Side-chain mutations in a minibinder against a peptidase C39-like domain

A histidine on one strand of the target meets three side chains of the starting binder at once: a phenylalanine, a tryptophan and a serine. The target is a peptidase C39-like domain-containing protein from Ktedonobacterales, and the 72-residue binder lays two helices across it. All structures and changes in binding come from a predictive model, with nothing measured at the bench.

Target sequence: MHNKQGELVNFGWIYQPLVDVGQSYGIKGHVYKTLSIEDICSLLLTGALVIASVSDEIGERNGTPITHKGGHVVLVHGFEWSHQECQTLLIHNSSGRFPELQENAVIPYDRFAAAFAGRGFAFWSVGKNDRSG

Starting binder: MSEAMRKYLERRLEFLKNLRKVVREVLKRAEEELKKAKEPDEELENAIKQLKKFDQFLKWSIRRVEKALAAS

A model of the two together, with the target as the first chain:
């Protein structure tokens, strides 16, 4: 049951400290209160690492109903693209029910969309970008 | 494996390892803060849980990149 105070605590205890400490390591981060799957794919293409808020039900076998969004985090590290659309997302989910649903779990787009709360966090390396064109 | 892909994977590995250091520093601070708490702090306990998950995700990601570099 999220409330305003709960959202602030997650921001203040997890992600803001990660961003603050990350600066010493050349790492930036951003909290996305609104995040689409297309945004996730775009972030991944730029080299970011994305933590997404999803239902823990995503860790059950395909075919198990998704009944709510969010409440759990997974790492999205990749996706598979076909015919100009994202077809699957590749995740790490320590709470997956089976080994194939834990490390590098392959999640169909529709199942991810059903579980995804539309919020998350991204982190990326701040290196010296080559500005030559 | 191409030279460009090897360089990409090496930079990716450096990024992942650095991010894991960040996560571990924040986790350590959160665990120390929990020890100071005079009463149960459910939200801080949940934050520690989530940071531990993030550490596991990074451990897996690092291993995958290390395996890719070793296979070449």
């Amino acid at each position: 049951m999220h409330n305003k105070q709960g959202e602030l605590v997650n921001f203040g205890w997890i992600y803001q400290p990660l961003v603050d400490v990350g600066q010493s390591y050349g790492i930036k981060g951003h909290v996305y209160k609104t995040l689409s799957i297309e945004d996730i794919c775009s972030l991944l293409l730029t080299g970011a690492l994305v933590i997404a808020s999803v239902s823990d039900e995503i860790g059950e076998r395909n075919g198990t109903p998704i009944t709510h969004k969010g409440g759990h985090v997974v790492l999205v590290h990749g996706f598979e693209w076909s015919h100009q659309e994202c077809q699957t997302l590749l995740i790490h989910n320590s709470s997956g029910r089976f080994p194939e649903l834990q490390e590098n779990a392959v999640i169909p787009y529709d199942r991810f969309a059903a579980a995804f709360a539309g919020r998350g966090f991204a982190f990326w390396s701040v290196g010296k970008n080559d500005r030559s064109g | 494996m191409s030279e460009a892909m090897r360089k990409y994977l090496e930079r990716r590995l450096e990024f992942l390892k650095n991010l894991r250091k960040v996560v571990r520093e924040v986790l350590k601070r959160a665990e120390e803060e929990l020890k100071k708490a005079k009463e149960p702090d459910e939200e801080l306990e949940n934050a520690i849980k989530q940071l531990k998950k993030f550490d596991q995700f990074l451990k897996w990601s690092i291993r995958r990149v290390e395996k890719a570099l070793a296979a070449s």

Each variant is made from, and compared with, the best design so far, called the incumbent. Mutated residues are always the binder's, and the residues they contact are the target's.

(1) The first variant combines Arg29→Val, Phe54→Glu and Trp60→His. Arg29 grazes target Val21, Phe54 rests on Leu18, Ile51 and Phe123, and Trp60 covers the His92 region. By the model, the variant is far less likely to bind. No reliable pose emerges, plausibly because a carboxylate is costly to bury among hydrophobic residues, although the other mutations may contribute.

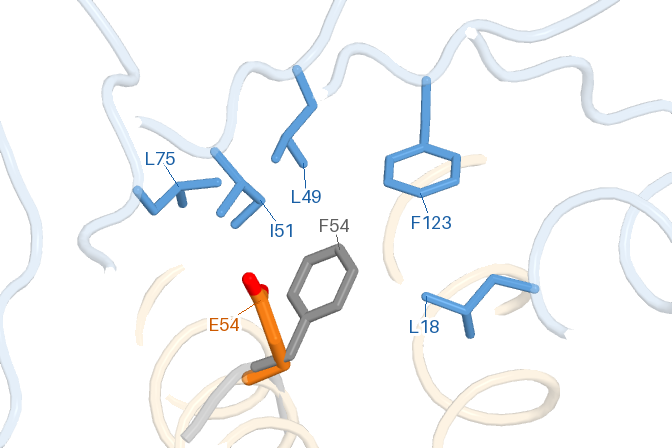
Phe54→Glu overlaid on the starting pose, with the old side chain gray, the new one orange and target residues, including Leu18, Ile51 and Phe123, blue. Each close-up shows one of several predicted models, with close polar atoms joined by dashes; the text follows the consensus of the predictions, so the two can differ.

(2) Arg12→Tyr, Phe15→His, Leu51→Ile and Lys53→Gly alter both helices. Arg12 and Lys53 hydrogen-bond to target Gly47 and His72 respectively, Phe15 lies against Ile27, Leu49 and residues 123–125, and Leu51 meets Leu18. Predicted binding is much less likely, and the binder cannot be placed with confidence. A polar ring in a hydrophobic patch and a helix-loosening glycine are both possible causes.

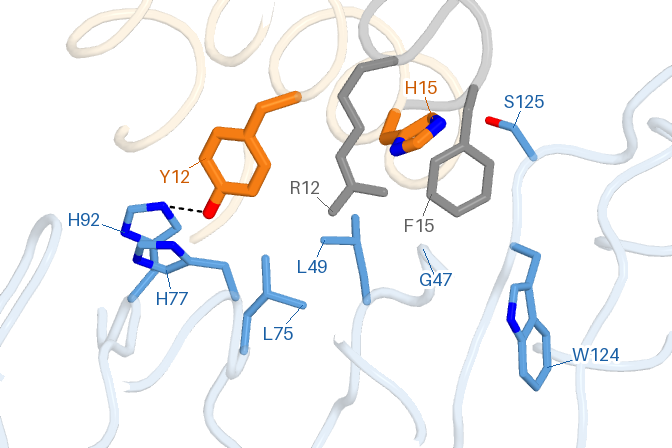
Phe15→His and Arg12→Tyr near target Gly47, Leu49 and Trp124.

(3) This variant carries Phe15→Leu, Leu51→Tyr, Phe57→Asn and Ser72→Asn. Phe57, on helix 2, spans target Ile51 and residues 73–75 and 92–94, while Ser72 has no lasting partner. The model finds the variant more likely to bind, and it becomes the incumbent. Asn57 hydrogen-bonds to the backbone of target His92 and Ser94, Tyr51 bonds to that of Ile14 while still touching Leu18, and Leu15 keeps only Ile27 and Trp124. Satisfying backbone polar groups may outweigh the lost packing, though no mutation is isolated.

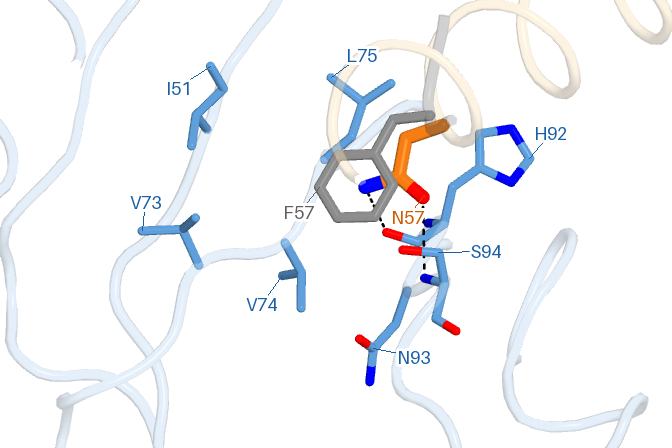
Phe57→Asn among target Leu75, His92, Asn93 and Ser94.

(4) Next come Arg11→Gln, Leu16→Ile, Lys53→Asp and Trp60→Phe. Arg11 has no steady partner, Leu16 touches target Leu49, Lys53 bonds to Ser95, and Trp60 covers His92, Ser94, Gln102 and Glu103. Binding is about as likely as before in the model, so the incumbent stays. Ile16 and Phe60 keep the same partners and Asp53 bonds to Ser94, suggesting that a single ring suffices at position 60.

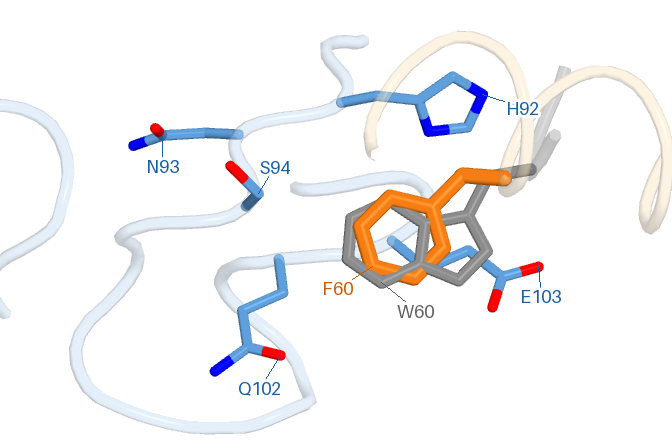
Trp60→Phe beside target His92, Ser94, Gln102 and Glu103.

(5) Val23→Ile and Glu25→Asp accompany Lys53→Met and Phe54→Tyr. Val23 touches target Leu18, Glu25 meets Val21 and Tyr25, and Phe54 sits among Tyr15, Leu18, Leu49 and Ile51. The result is computed to be far less likely to bind. Tyr54 bonds to Tyr15 but leaves Leu49, Asp25 loses Val21, and Met53 trades its hydrogen bond for contact with His72. A hydroxyl may fit poorly in this largely nonpolar site, but the contacts do not clearly explain so large a drop.

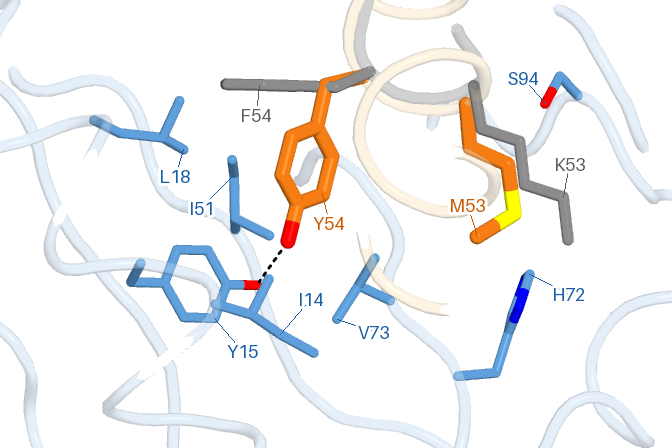
Phe54→Tyr and Lys53→Met with target Tyr15, Leu18, Ile51 and His72.

(6) Arg12→Lys and Arg64→His are combined with Trp60→Phe. Arg12 bonds to the backbone of target Gly47 and Ala48, and Arg64, late in helix 2, touches only Asn104. The model makes binding more likely, and all three mutations are carried forward. His64 reaches target His77 and His92 as well as Asn104, Lys12 retains the Ala48 bond, and Phe60 keeps the tryptophan's partners. Since Phe60 also appears in the neutral variant 4, the added packing of His64 is a plausible but unproven source of the gain.

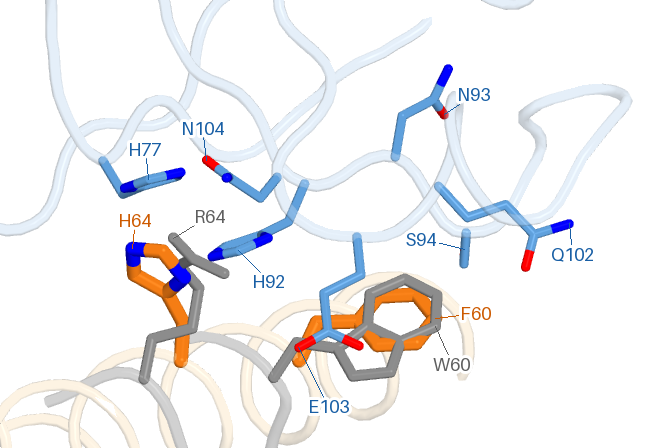
Trp60→Phe and Arg64→His around target His77, His92, Glu103 and Asn104.

(7) Glu43→His, Tyr51→Leu, Gln56→Ser and Arg63→Asn all lie on helix 2. Glu43 brushes target Trp13, Tyr51 bonds to Ile14, Gln56 touches Ser94, and Arg63 forms a salt bridge with Glu103. This variant is less likely to bind, by the model. Leu51 preserves the packing but has no hydroxyl for the backbone bond, and the shorter Ser56 and Asn63 hardly reach their partners. The lost hydrogen bond and charge pair may both matter.

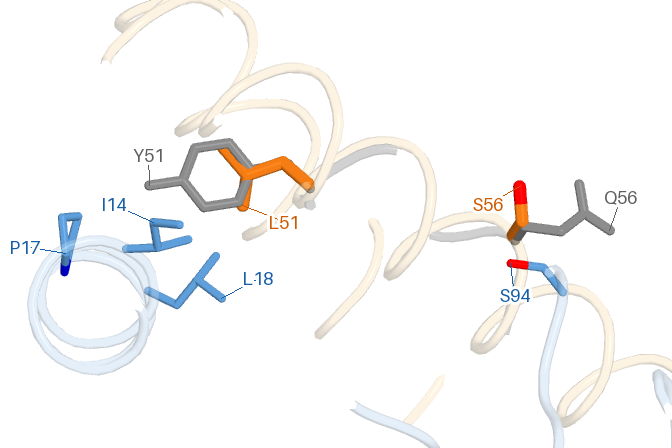
Tyr51→Leu and Gln56→Ser with target Ile14, Leu18 and Ser94.

(8) The mutations here are Leu15→Ile, Asn18→Leu, Glu43→Asp and His64→Asn. Leu15 contacts target Ile27 and Trp124, His64 contacts His77, His92 and Asn104, and the other two only skim the surface. The predicted likelihood of binding falls. Ile15 touches only Ser125, while Asn64 bonds to His92 and Asn104 but leaves His77. New polar contacts apparently fail to repay the lost packing.

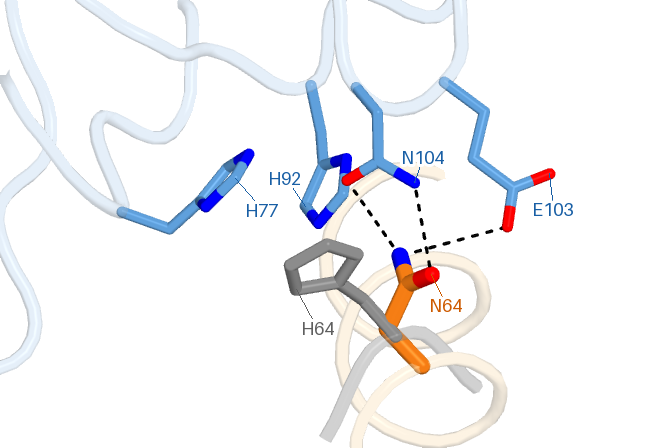
His64→Asn beside target His77, His92 and Asn104.

(9) Leu15→Met, Leu19→Tyr, Tyr51→Gly and Ser61→Ile are made together. Leu19 lies on target Ile27 and Phe123, Tyr51 on Ile14 and Leu18, and Ser61 just reaches Leu75 and His92. Modelled binding becomes far less likely. Met15, Tyr19 and Ile61 all broaden their contacts, but Gly51 gives up the hydrogen bond and nearly all packing. That gap, with the flexibility glycine brings to a helix, may dominate, and crowding at position 61 could add to it.

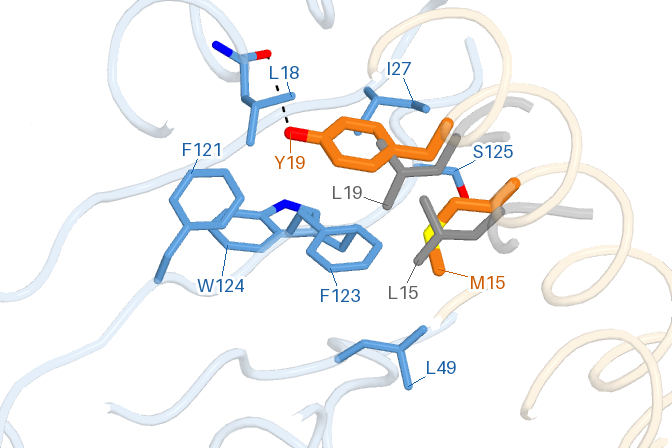
Leu15→Met and Leu19→Tyr against target Ile27, Leu49, Phe121 and Phe123.

(10) This variant introduces Tyr8→Arg, Glu32→Ala and Gln56→Thr. Tyr8, early in helix 1, bonds to the backbone of target Leu44 and touches Gly47, Gln56 meets Ser94, and Glu32 has no regular contact. The model rates it less likely to bind. Thr56 keeps Ser94, but Arg8 only grazes Leu45, and binder Lys12 loses Gly47 and Ala48. This end of the helix may have loosened.

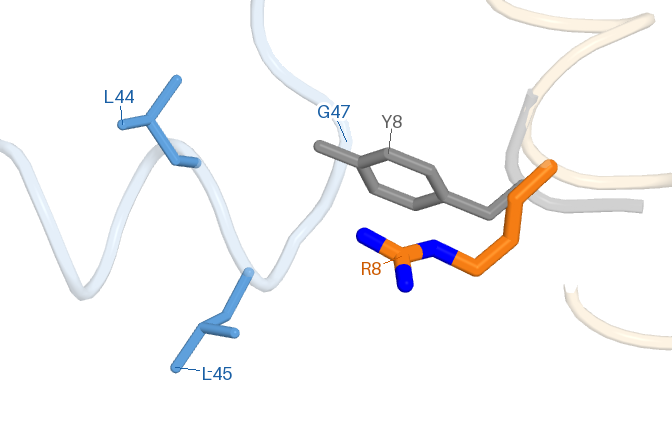
Tyr8→Arg near target Leu44, Leu45 and Gly47.

(11) Asn18→Lys, Val26→Gly, Ala47→Arg and Phe60→Met follow. Val26 rests on Pro17, Leu18 and Val21 of a target helix, Phe60 covers the His92 region, and Asn18 and Ala47 make only glancing contacts. Binding is less likely, according to the model. Although Arg47 gains a backbone bond to Trp13, Gly26 loses almost all contact and Met60 no longer reaches Glu103. Poorer packing between the helices is one reasonable explanation.

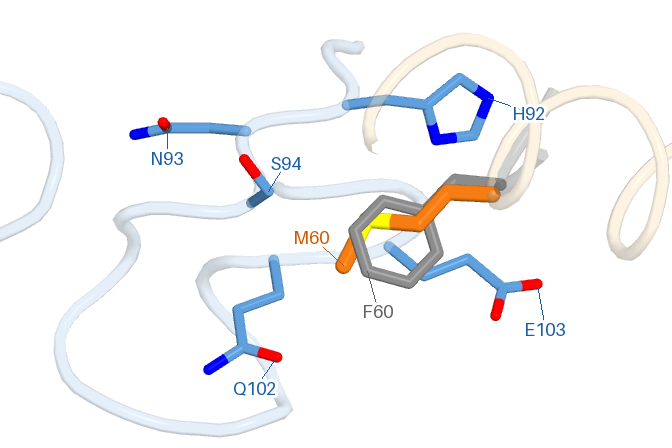
Phe60→Met with target His92, Ser94, Gln102 and Glu103.

(12) Lys12→Asn, Val22→Arg and Val23→Tyr all fall on helix 1. Lys12 engages target Gly47 and Ala48, Val22 nestles against Leu18, Val21, Gly22 and Tyr25, and Val23 touches Leu18. The variant is predicted to be far less likely to bind. Asn12 detaches, Arg22 keeps only Val21 and Tyr25, and neighbouring binder residues lose contacts too. Target Gly22 probably allows a close approach that bulky side chains disrupt.

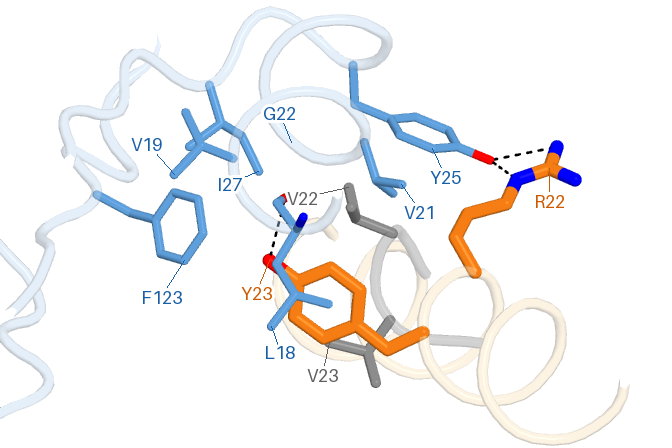
Val22→Arg and Val23→Tyr facing target Leu18, Val21, Gly22 and Tyr25.

(13) Lys12→Arg, Leu19→Phe and Gln56→Thr alter residues that touch, respectively, target Gly47 and Ala48, Ile27 and Phe123, and Ser94. By the model, binding is less likely. Phe19 adds Leu18 and Leu49, and Arg12 and Thr56 keep their partners, while binder Phe54 loses Leu49. The two phenylalanines may compete for space, although the contacts alone do not explain the decline.

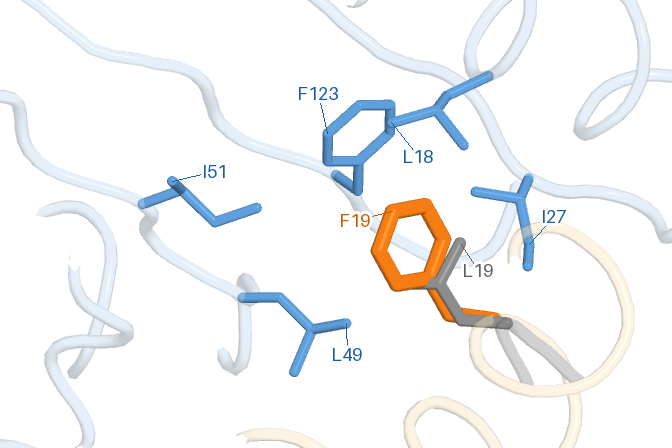
Leu19→Phe among target Leu18, Ile27, Leu49 and Phe123.

(14) Leu19→Phe returns with Glu25→Ile, Phe54→Ile and Ser61→Ala. Glu25 touches target Val21 and bonds to Tyr25, Phe54 contacts Tyr15, Leu18, Leu49 and Ile51, and Ser61 skims Leu75 and His92. This combination is more likely to bind in the model and becomes the incumbent. Phe19 spans target Leu18, Ile27, Ile51, Phe121 and Phe123, while Ile54 touches only Ile51. Ile25 lies on Val21 and Tyr25, and Ala61 on His92. The contrast with variant 13 suggests that a smaller residue 54 makes room for Phe19, though the other differences could also be responsible.

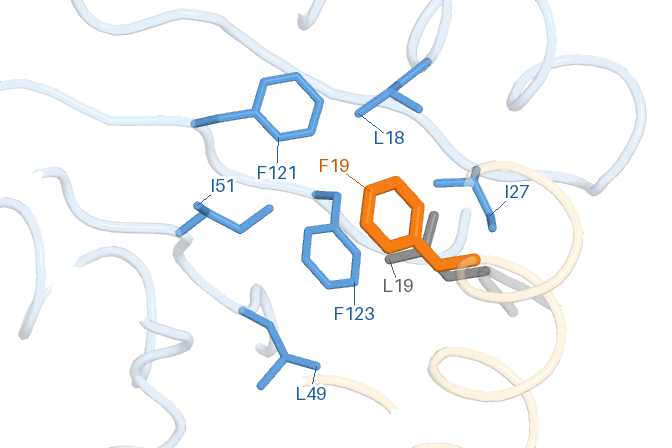
Leu19→Phe with target Leu18, Ile27, Ile51, Phe121 and Phe123.

(15) The next set is Val26→Thr, Lys53→Met and Phe60→Leu. Val26 contacts target Pro17, Leu18 and Val21, Lys53 now bonds to His72 and touches Val73, and Phe60 covers residues 92–94, Gln102 and Glu103. The modelled chance of binding is essentially unchanged, and the incumbent is retained. Thr26 keeps only Leu18, Met53 packs without the hydrogen bond, and Leu60 loses only Asn93. These positions appear to tolerate moderate substitutions.

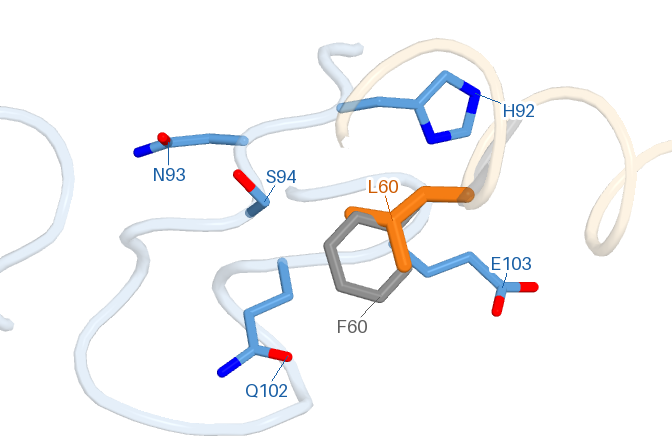
Phe60→Leu beside target His92, Asn93, Ser94 and Glu103.

(16) Glu3→Lys, Leu16→Ile, Phe19→Leu and Lys53→Pro are combined. Glu3 has no stable contact, Leu16 touches target Leu49, Phe19 fills the hydrophobic patch, and Lys53 bonds to His72. The model judges this variant less likely to bind. Ile16 keeps its partner, but Leu19 reaches only Ile27 and Phe123, and Pro53 touches His72 without bonding. An underfilled patch and proline strain in helix 2 are both credible causes.

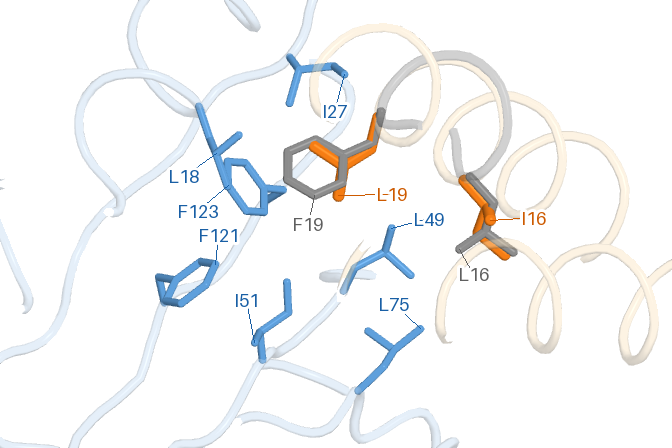
Phe19→Leu and Leu16→Ile near target Ile27, Leu49, Phe121 and Phe123.

(17) Phe19→Met comes with Ala47→Leu, Ala61→Val and Lys67→Ile. Beyond the Phe19 patch, Ala47 touches target Trp13 and Ile14, Ala61 touches His92, and Lys67 pairs with Glu103. Binding is far less likely in the prediction. Met19 loses Ile51, Leu47 keeps its partners, Val61 adds Leu75, and Ile67 leaves the interface. The missing salt bridge and a branched side chain pressed against His92 may compound the loss of the ring.

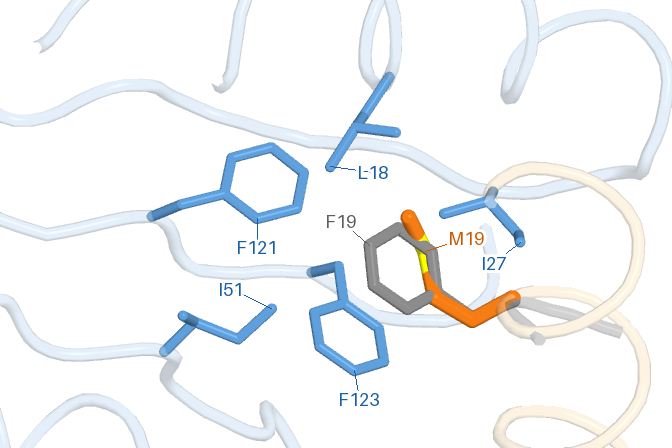
Phe19→Met among target Leu18, Ile27, Ile51, Phe121 and Phe123.

(18) This variant has Phe19→Ile, Lys21→Arg, Tyr51→Leu and Phe60→Leu. The original residues contact, in order, the target's hydrophobic patch, Tyr25, Ile14 with Leu18, and the His92 region. It is less likely to bind, by the model. Ile19 retains only Ile27 and Phe123, and Leu51 loses both Leu18 and the backbone bond. Because Arg21 keeps Tyr25 and Leu60 is tolerated in variant 15, positions 19 and 51 are the likelier causes.

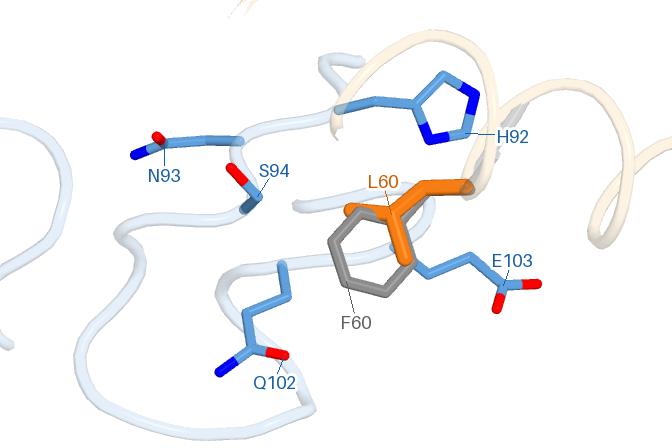
Phe60→Leu against target His92, Ser94, Gln102 and Glu103.

(19) Leu15→Ile and Phe19→Leu are joined by Gln50→Asn and Gln56→Ile. Leu15, one turn from Phe19, contacts target Ile27, Leu49, Phe123 and Trp124, while Gln50 touches Ile14 and Gln56 grazes Ser94. The computed likelihood of binding drops. Asn50 bonds to Tyr15 and Ile56 rests on Ser94, but Ile15 meets only Leu49 and Ser125, and Leu19 only Ile27 and Phe123. Thinner hydrophobic packing along helix 1 probably accounts for the decline.

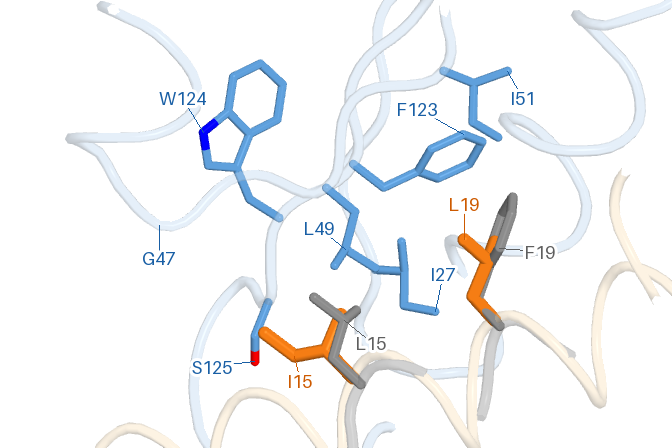
Leu15→Ile and Phe19→Leu with target Ile27, Leu49, Phe123 and Trp124.

The best design is variant 14, which also carries the mutations of variants 3 and 6. By the model, it is far more likely to bind than the starting design, and its interface is predicted with confidence.

Final binder: MSEAMRKYLERKLELLKNFRKVVRIVLKRAEEELKKAKEPDEELENAIKQYKKIDQNLKFAIRHVEKALAAN

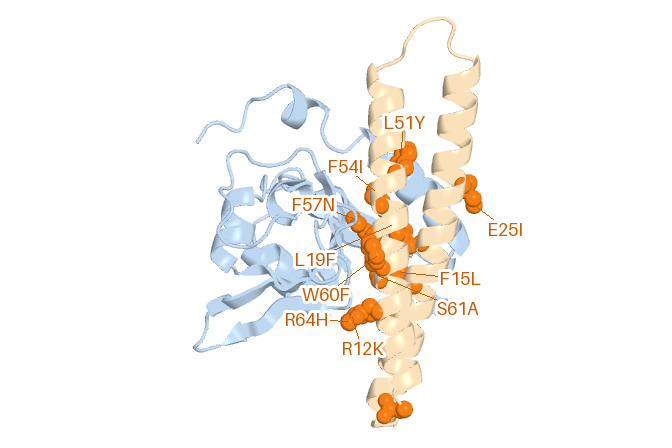
The final complex, with the target pale blue, the binder pale orange and side chains that differ from the start as orange spheres.

On helix 1, the predictions favor a hydrophobic face. Binder Leu15 and Phe19 cover the target patch around Ile27 and Phe123, with Phe19 favored in a design that also has the smaller Ile54. Compact Val22, Val23, Ile25 and Val26 fit against the target helix bearing Leu18, Val21 and Tyr25. On helix 2, the favored residues are more polar: Tyr51 and Asn57 bond to target backbone, and Arg63 and Lys67 pair with target Glu103. Around target His92, the model prefers an aromatic residue or leucine at binder position 60, a small residue at 61 and histidine at 64, whereas position 53 accepts several side chains.

Because the mutations come in groups, each preference is an inference. The predictions argue against polar groups at binder position 54, bulk at 22 and 23, branching close to the backbone at 15 and 61, loss of the tyrosine at 51, and glycine or proline within either helix.